The target was a dinitrogenase iron-molybdenum cofactor biosynthesis protein, or possibly one domain of it: MGKRIVVPVLEDKGLDSKLSAHFGRSPYFAVVDIDESGEVIDVKVEPNRGEHFGGGRKARDIVLAYKPDSVIVLNIGPGAIAGLREAGVKVFRAKASSLRETVLSYWRGELEELDEACENPRHEGMHKL

The starting design was a 75-residue minibinder: MSPNERFAERQARKLAKRGKKYSLEELERRLINAYEYNVVTLGGETPEARRAFEEFKRNVRRYILRSRRLRRLLR

Folding the sequences together gives this model.
């Protein structure tokens, strides 16, 4: 089956768009449809109207309205991960700053899936002594 | 029909399943994005693919306006 992914991006340059560092404050969302062979059917970039009204919850609702299979992000808060996963949407951590490379890495299975516990980037240090 | 025209026709069939119409500019952008990814990125970034992509970009509007299938996607 084909897949739909949503990726927060900084501008509308299609597959040349750079990823946004944050989900809720992203100015745009890229919506990418990929067929069963990994080819792109469609790429569209939509403004995040929730950002103008300061709502991370609104951004989640906007993204869910696209009915994605997955959301791919550089960073995301635990409340947003929980909301997306509750709706059956998988969340992955991006490794690259470009949408093109992110789509490729996603399809190749190279991205790590996140859950609420895994999103914490400040878990520093091993207590191995 | 040239390989680039065949690409545009195939992409039109995929887009038609979505039930949406596009302005000419929107359709051009969507075809250009799909071509670059599907032919250039997945095809290994060869100089030949890049040359074909430049030709595709120069002619995409012509492909749209000369094709009944592609014109049906226009608003």
């Amino acid at each position: 089956m084909g897949k739909r992914i949503v990726v927060p991006v900084l501008e509308d340059k299609g597959l040349d768009s750079k990823l946004s560092a944050h989900f809720g404050r992203s100015p745009y969302f890229a919506v990418v449809d990929i067929d069963e062979s990994g080819e792109v059917i469609d790429v569209k970039v939509e403004p995040n109207r929730g950002e103008h009204f300061g709502g991370g919850r609104k951004a989640r609702d906007i993204v869910l309205a696209y009915k994605p299979d997955s959301v791919i992000v550089l960073n995301i808060g635990p409340g947003a991960i929980a909301g997306l996963r509750e709706a059956g949407v998988k969340v992955f951590r991006a490794k690259a700053s470009s949408l093109r490379e992110t789509v490729l890495s996603y399809w190749r299975g190279e991205l790590e899936e996140l859950d609420e516990a895994c999103e914490n980037p400040r878990h520093e240090g091993m207590h191995k002594l | 029909m040239s390989p680039n025209e065949r690409f545009a026709e195939r992409q039109a069939r995929k887009l038609a399943k979505r039930g949406k119409k596009y302005s000419l500019e929107e359709l051009e952008r969507r075809l250009i994005n799909a071509y670059e990814y599907n032919v250039v990125t997945l095809g290994g970034e060869t100089p030949e693919a890049r040359r074909a992509f430049e030709e595709f970009k120069r002619n995409v509007r012509r492909y749209i306006l000369r094709s009944r299938r592609l014109r049906r996607l226009l608003r």

The site on the target combined strands and loops rich in acidic residues (Asp33, Asp35, Glu39, Asp42) with a nonpolar patch formed by Leu15, Val40 and the helical residues Val103 and Leu104. The target's Arg100 and Trp107 lay on the same helical face. The binder met this surface with its first two helices.

All structures and outcomes here were predicted by a model, and real binding may differ. Each trial made one or more swaps in the reference, the best design up to that point.

## Trial 1: position 38

The first swap was asparagine 38 to alanine, in the binder's second helix. The asparagine had rested against the target's Glu39 and Val40 and hydrogen-bonded to the Val40 backbone. The modelled interface deteriorated. Alanine retained only the Glu39 contact, and the missing backbone bond probably contributed to the decline.

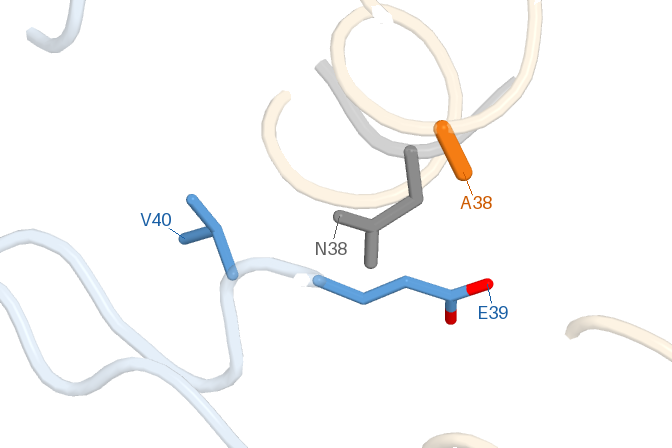
Asparagine 38 to alanine beside the target's Glu39 and Val40, with the old side chain gray, the new one orange and target residues blue. Here and below, any dashes link polar atoms that lie close in one sampled model; the text goes by what most predictions agree on, which may be fewer bonds.

## Trial 2: positions 11 and 37

Glutamine 11 to phenylalanine was paired with tyrosine 37 to phenylalanine. From the first helix, the glutamine had hydrogen-bonded to the target backbone at Val40 and Ile41; from the second, the tyrosine had covered the nonpolar patch and Arg100. Together the swaps made the modelled interface deteriorate. The binder's Phe37 still covered the patch but left Arg100, while Phe11 merely leaned on Ile41. The lost backbone bonds were a plausible cause, though neither swap was isolated.

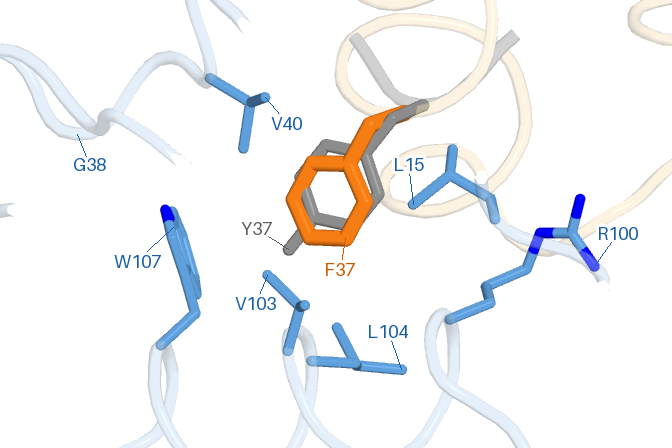
Tyrosine 37 to phenylalanine among the target's Leu15, Val40, Arg100, Val103, Leu104 and Trp107.

## Trial 3: positions 37 and 42

This trial combined tyrosine 37 to histidine, at the nonpolar patch, with leucine 42 to glutamate, where the leucine had touched the target's Glu39. The modelled interface deteriorated sharply, and no reliable complex was predicted. Histidine is more polar than the ring it replaced, and glutamate would face a like charge, so either could have been responsible.

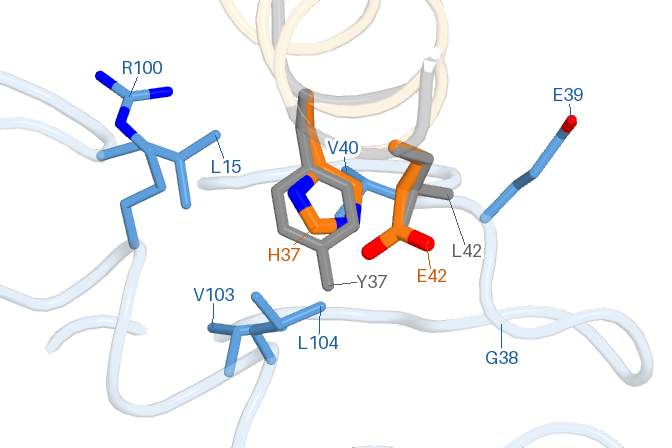
Tyrosine 37 to histidine and leucine 42 to glutamate, overlaid on the reference pose near the target's Leu15, Glu39, Val40 and Leu104.

## Trial 4: position 32

The swap was isoleucine 32 to glycine, at a second-helix position with no consistent target contact. The modelled interface improved, and this design became the reference. Glycine made no steady contact either, but the binder's Glu36 now reached the target's Leu15, and its Thr41 hydrogen-bonded to Arg100. The binder's Arg50 also drew near that arginine, a like charge. A small shift in the helix may have helped, but the contacts offered no direct explanation.

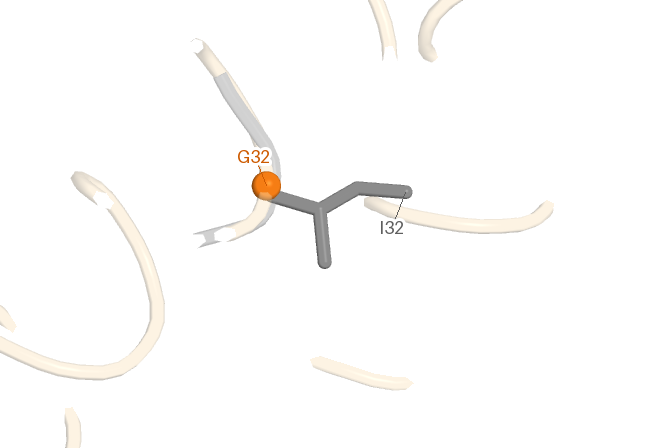
Isoleucine 32 to glycine, with no target residue near enough to be drawn.

## Trial 5: position 41

Threonine 41 to serine altered a second-helix residue that both lay against the target's Arg100 and hydrogen-bonded to it. A large deterioration of the modelled interface followed, leaving the binder without a dependable placement. Serine keeps the hydroxyl, so threonine's methyl group probably mattered, through packing or by orienting that hydroxyl.

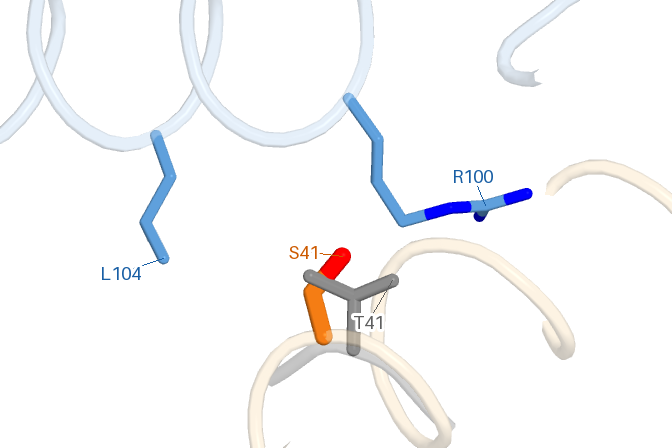
Threonine 41 to serine beside the target's Arg100 and Leu104.

## Trial 6: position 30

Next came arginine 30 to tyrosine, in the second helix. The arginine had formed a salt bridge with the target's Asp42 and lain against both Asp42 and Lys44. The modelled interface deteriorated severely, and the pose became uncertain. A rigid, neutral ring presumably could not replace a flexible cation beside the aspartate.

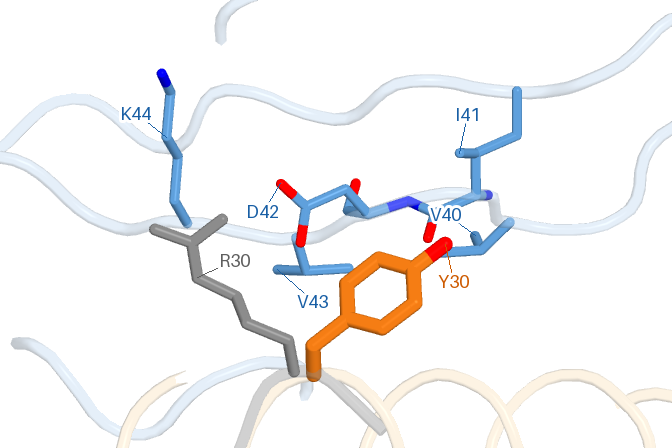
Arginine 30 to tyrosine, overlaid on the reference pose near the target's Asp42, Val43 and Lys44.

## Trial 7: position 14

Lysine 14 to glutamate reversed a charge on the first helix. The lysine had bridged the target's Asp35 and Glu39 while resting on Ile41. The modelled interface deteriorated greatly. Glutamate kept the Ile41 contact but neither salt bridge, and the binder's Arg18 lost its pairing with the target's Asp42. Repulsion from the acidic loop was the likely reason.

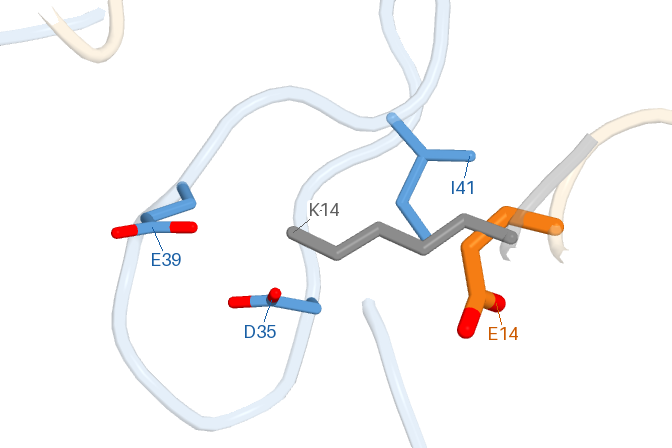
Lysine 14 to glutamate near the target's Asp35, Glu39 and Ile41.

## Trial 8: positions 42 and 50

Leucine 42 to proline accompanied arginine 50 to glutamine. The leucine had touched the target's Glu39, and the arginine, on the third helix, had sat near the target's Arg100. The modelled interface deteriorated steeply, with no trustworthy pose. Proline may have distorted the second helix and outweighed any relief of charge repulsion, but the two effects were not separated.

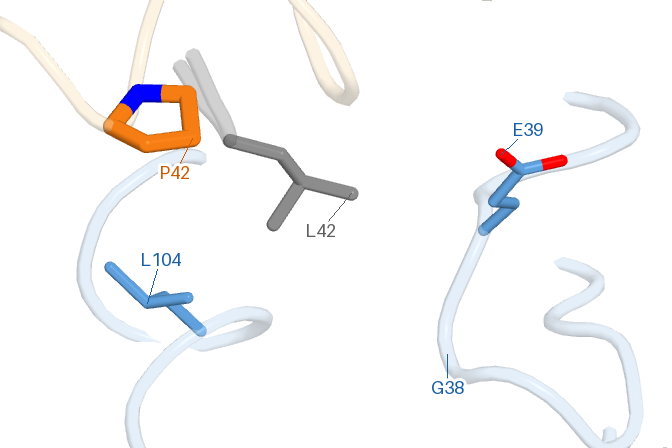
Leucine 42 to proline near the target's Gly38, Glu39 and Leu104.

## Trial 9: position 11

Glutamine 11 to leucine replaced the amide that bonded to the target backbone at Val40 and Ile41. On its own, this swap caused the modelled interface to deteriorate substantially. Leucine, like phenylalanine earlier, only touched Ile41. Exposed backbone groups need polar partners, which suggested why nonpolar contact was a poor substitute.

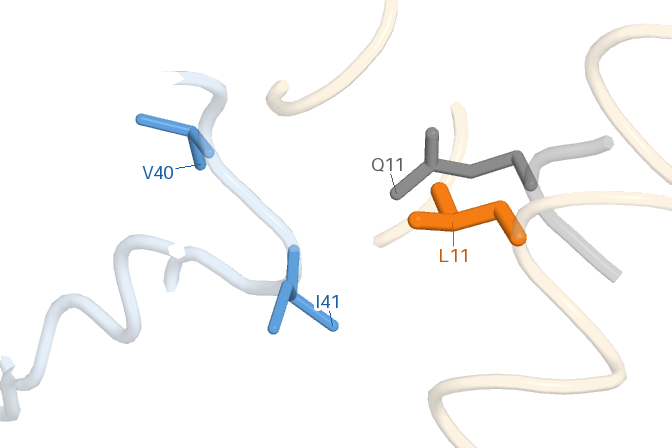
Glutamine 11 to leucine beside the target's Val40 and Ile41.

## Trial 10: positions 14 and 41

Lysine 14 to glutamate was combined with threonine 41 to glutamate. The old residues had engaged the target's acidic loop and Arg100, respectively. The modelled interface deteriorated heavily, and no convincing arrangement emerged. Although the binder's Glu41 could in principle pair with Arg100, it did not rescue a charge reversal that had already been costly alone.

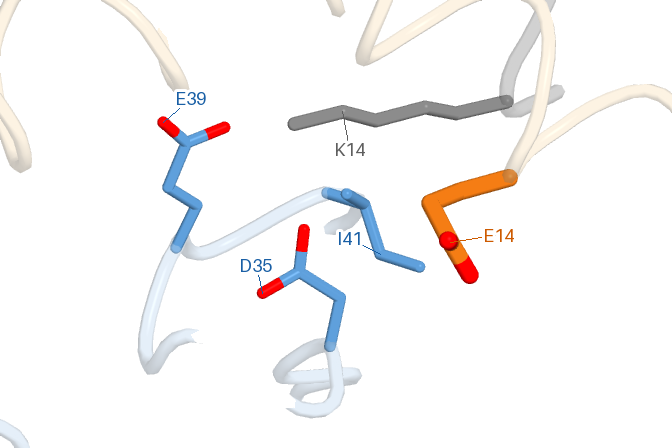
Lysine 14 to glutamate near the target's Asp35, Glu39 and Ile41.

## Trial 11: positions 18 and 41

The swaps were arginine 18 to glutamine and threonine 41 to isoleucine. The first-helix arginine had formed salt bridges with the target's Asp33 and Asp42, despite nearby Arg4 and Lys44, and the threonine had bonded to Arg100. The deterioration of the modelled interface was large, and the binder's position was unresolved. Losing the charge, the hydroxyl or both could account for this.

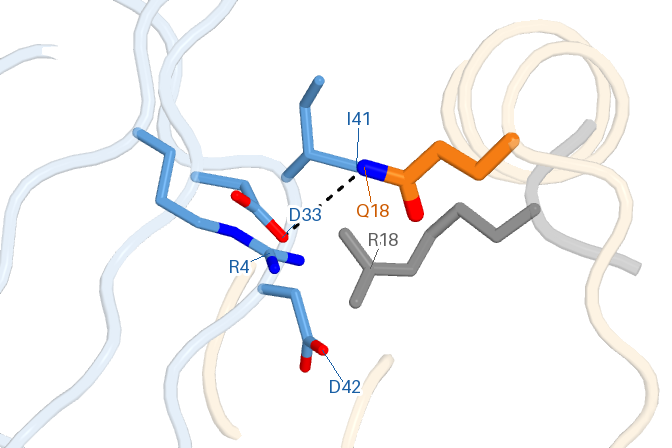
Arginine 18 to glutamine near the target's Arg4, Asp33, Ile41 and Asp42.

## Trial 12: positions 34 and 45

Alanine 34 to phenylalanine, in the second helix, was tested with glutamate 45 to glutamine, in the following loop. The alanine had only grazed the target's Val40 and Ile41, and the glutamate had grazed Arg100. The modelled interface deteriorated sharply, yielding no reliable pose. The ring may have lacked room, although the removed charge could also have contributed.

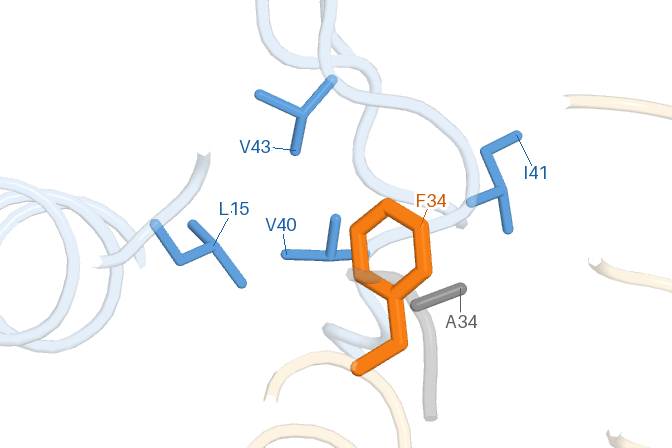
Alanine 34 to phenylalanine near the target's Leu15, Val40, Ile41 and Val43.

## Trial 13: positions 11 and 41

Glutamine 11 to phenylalanine and threonine 41 to serine changed the binder's hydrogen-bond partners for the target backbone and for Arg100. Here the modelled interface deteriorated severely, and the complex could not be placed with confidence. The serine swap had done as much alone, so the phenylalanine's share was unclear.

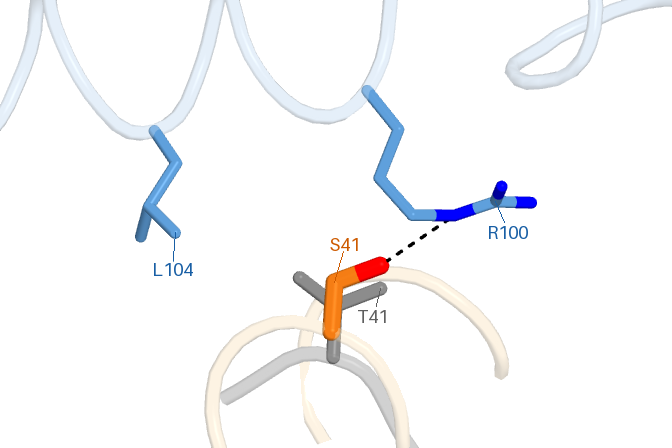
Threonine 41 to serine beside the target's Arg100 and Leu104.

## Trial 14: positions 37 and 38

Tyrosine 37 to alanine was paired with asparagine 38 to leucine. These neighbors had covered the target's nonpolar patch and bonded to its Val40 backbone, respectively. The modelled interface deteriorated greatly, with no credible pose. Removing both the ring and the amide probably left the second helix poorly anchored.

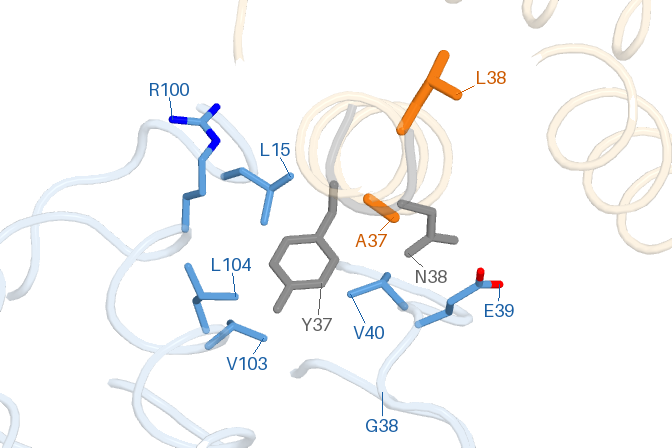
Tyrosine 37 to alanine and asparagine 38 to leucine, overlaid on the reference pose near the target's Leu15, Glu39, Val40 and Leu104.

## Trial 15: positions 34 and 37

Alanine 34 to serine was paired with tyrosine 37 to phenylalanine. The alanine had lightly touched the target's Val40 and Ile41, and the tyrosine had covered Leu15, Val40, Val103 and Leu104. The modelled interface improved, and both swaps were carried into the new reference.

The binder's Phe37 kept the patch and added the target's Trp107, which the binder's Leu42 also reached. Its Ser34 brushed the target from Val40 to Val43. The binder's Arg10 and Gln11 engaged Glu39, although Gln11 lost its bond to the Ile41 backbone. Broader nonpolar packing may have helped, but neither swap could be credited alone. Phenylalanine 37 had also appeared in trial 2, where the decline could have come from the accompanying swap.

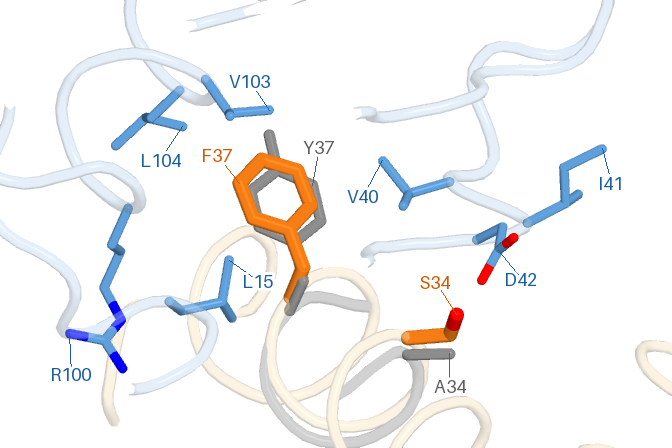
Tyrosine 37 to phenylalanine and alanine 34 to serine near the target's Leu15, Val40, Ile41, Asp42, Val103 and Leu104.

## Trial 16: position 34

Serine 34 to tyrosine enlarged a side chain that had skimmed the target from Val40 to Val43. The modelled interface deteriorated steeply, and no dependable pose remained. Alongside the earlier phenylalanine, this suggested that the helix sat too close to the target here to admit a ring.

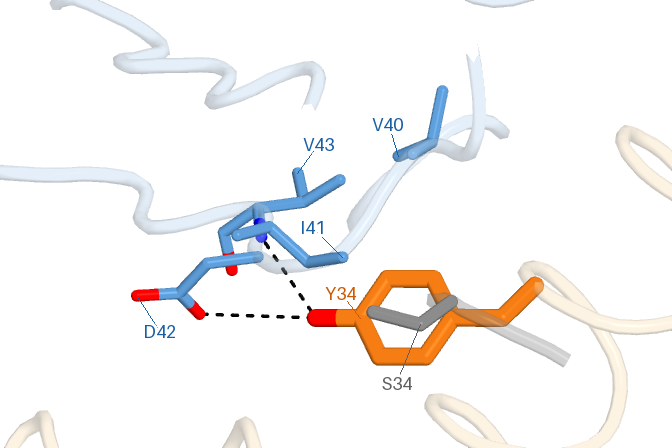
Serine 34 to tyrosine against the target's Val40, Ile41, Asp42 and Val43.

## Trial 17: position 36

Glutamate 36 to serine shortened a second-helix residue that had touched the target's Leu15 and formed a salt bridge with Arg100. The result was a large deterioration of the modelled interface. Serine hydrogen-bonded to Arg100 but no longer reached Leu15. A short, neutral side chain apparently could not replace glutamate's charge and length.

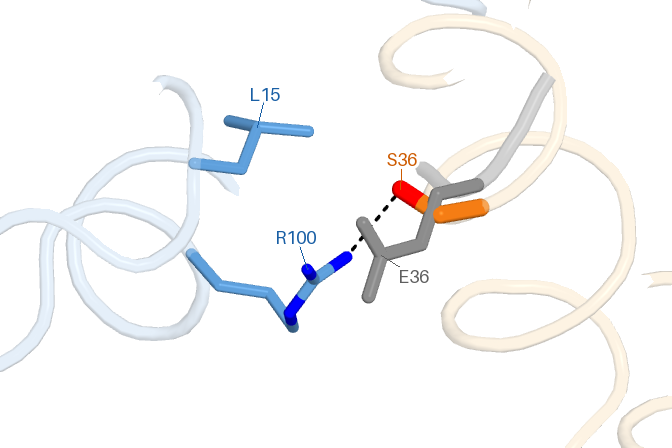
Glutamate 36 to serine near the target's Leu15 and Arg100.

## Trial 18: positions 18 and 36

Arginine 18 to alanine was combined with glutamate 36 to lysine. The arginine had paired with the target's Asp33 and Asp42, and the glutamate with Arg100. The modelled interface deteriorated heavily, leaving the pose undetermined. The swaps removed complementary charges on both helices and introduced a cation near Arg100, any of which could have contributed.

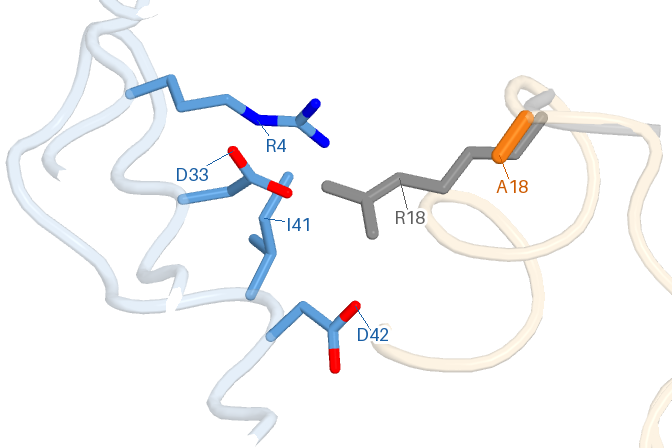
Arginine 18 to alanine, overlaid on the reference pose near the target's Arg4, Asp33, Ile41 and Asp42.

## The resulting design

The best design came from trial 15 and carried isoleucine 32 to glycine, alanine 34 to serine and tyrosine 37 to phenylalanine. Its modelled interface was greatly improved over the start and was predicted with confidence.

Its sequence was: MSPNERFAERQARKLAKRGKKYSLEELERRLGNSYEFNVVTLGGETPEARRAFEEFKRNVRRYILRSRRLRRLLR

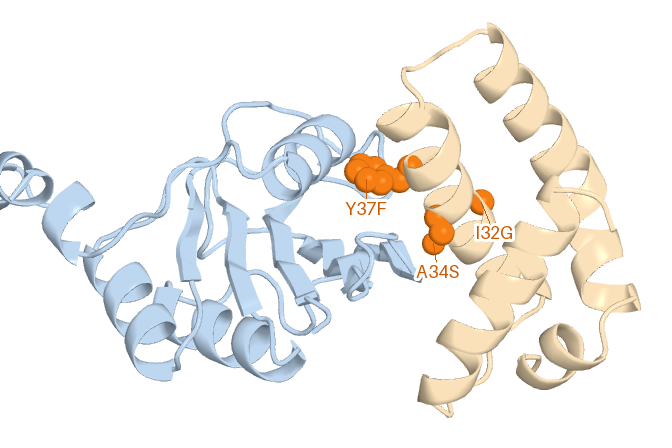
The whole final complex, with the target pale blue, the binder pale orange and the side chains that differ from the start as orange spheres.

## What the predictions favored

The predictions favored matching the target's charges locally. On the binder, Lys14 and Arg10 met the acidic loop, while Arg18 and Arg30 met the strand aspartates. The target's Arg100 was best served by the binder's Glu36 and Thr41. Single swaps supported positions 14, 30, 36 and 41; the evidence for position 18 came only from paired swaps, and position 10 was untested.

The target backbone around Val40 favored amides, supplied by the binder's Gln11 and Asn38. The nonpolar patch suited an aromatic ring at binder position 37, with Phe37 and Leu42 extending to the target's Trp107. Position 34 accommodated small side chains, and glycine at position 32 helped for reasons that remained unclear.

The predictions argued against nonpolar replacements for the amides, rings at position 34, an acid facing the acidic loop, and shortening either of the binder's main partners for Arg100, even to a serine able to hydrogen-bond.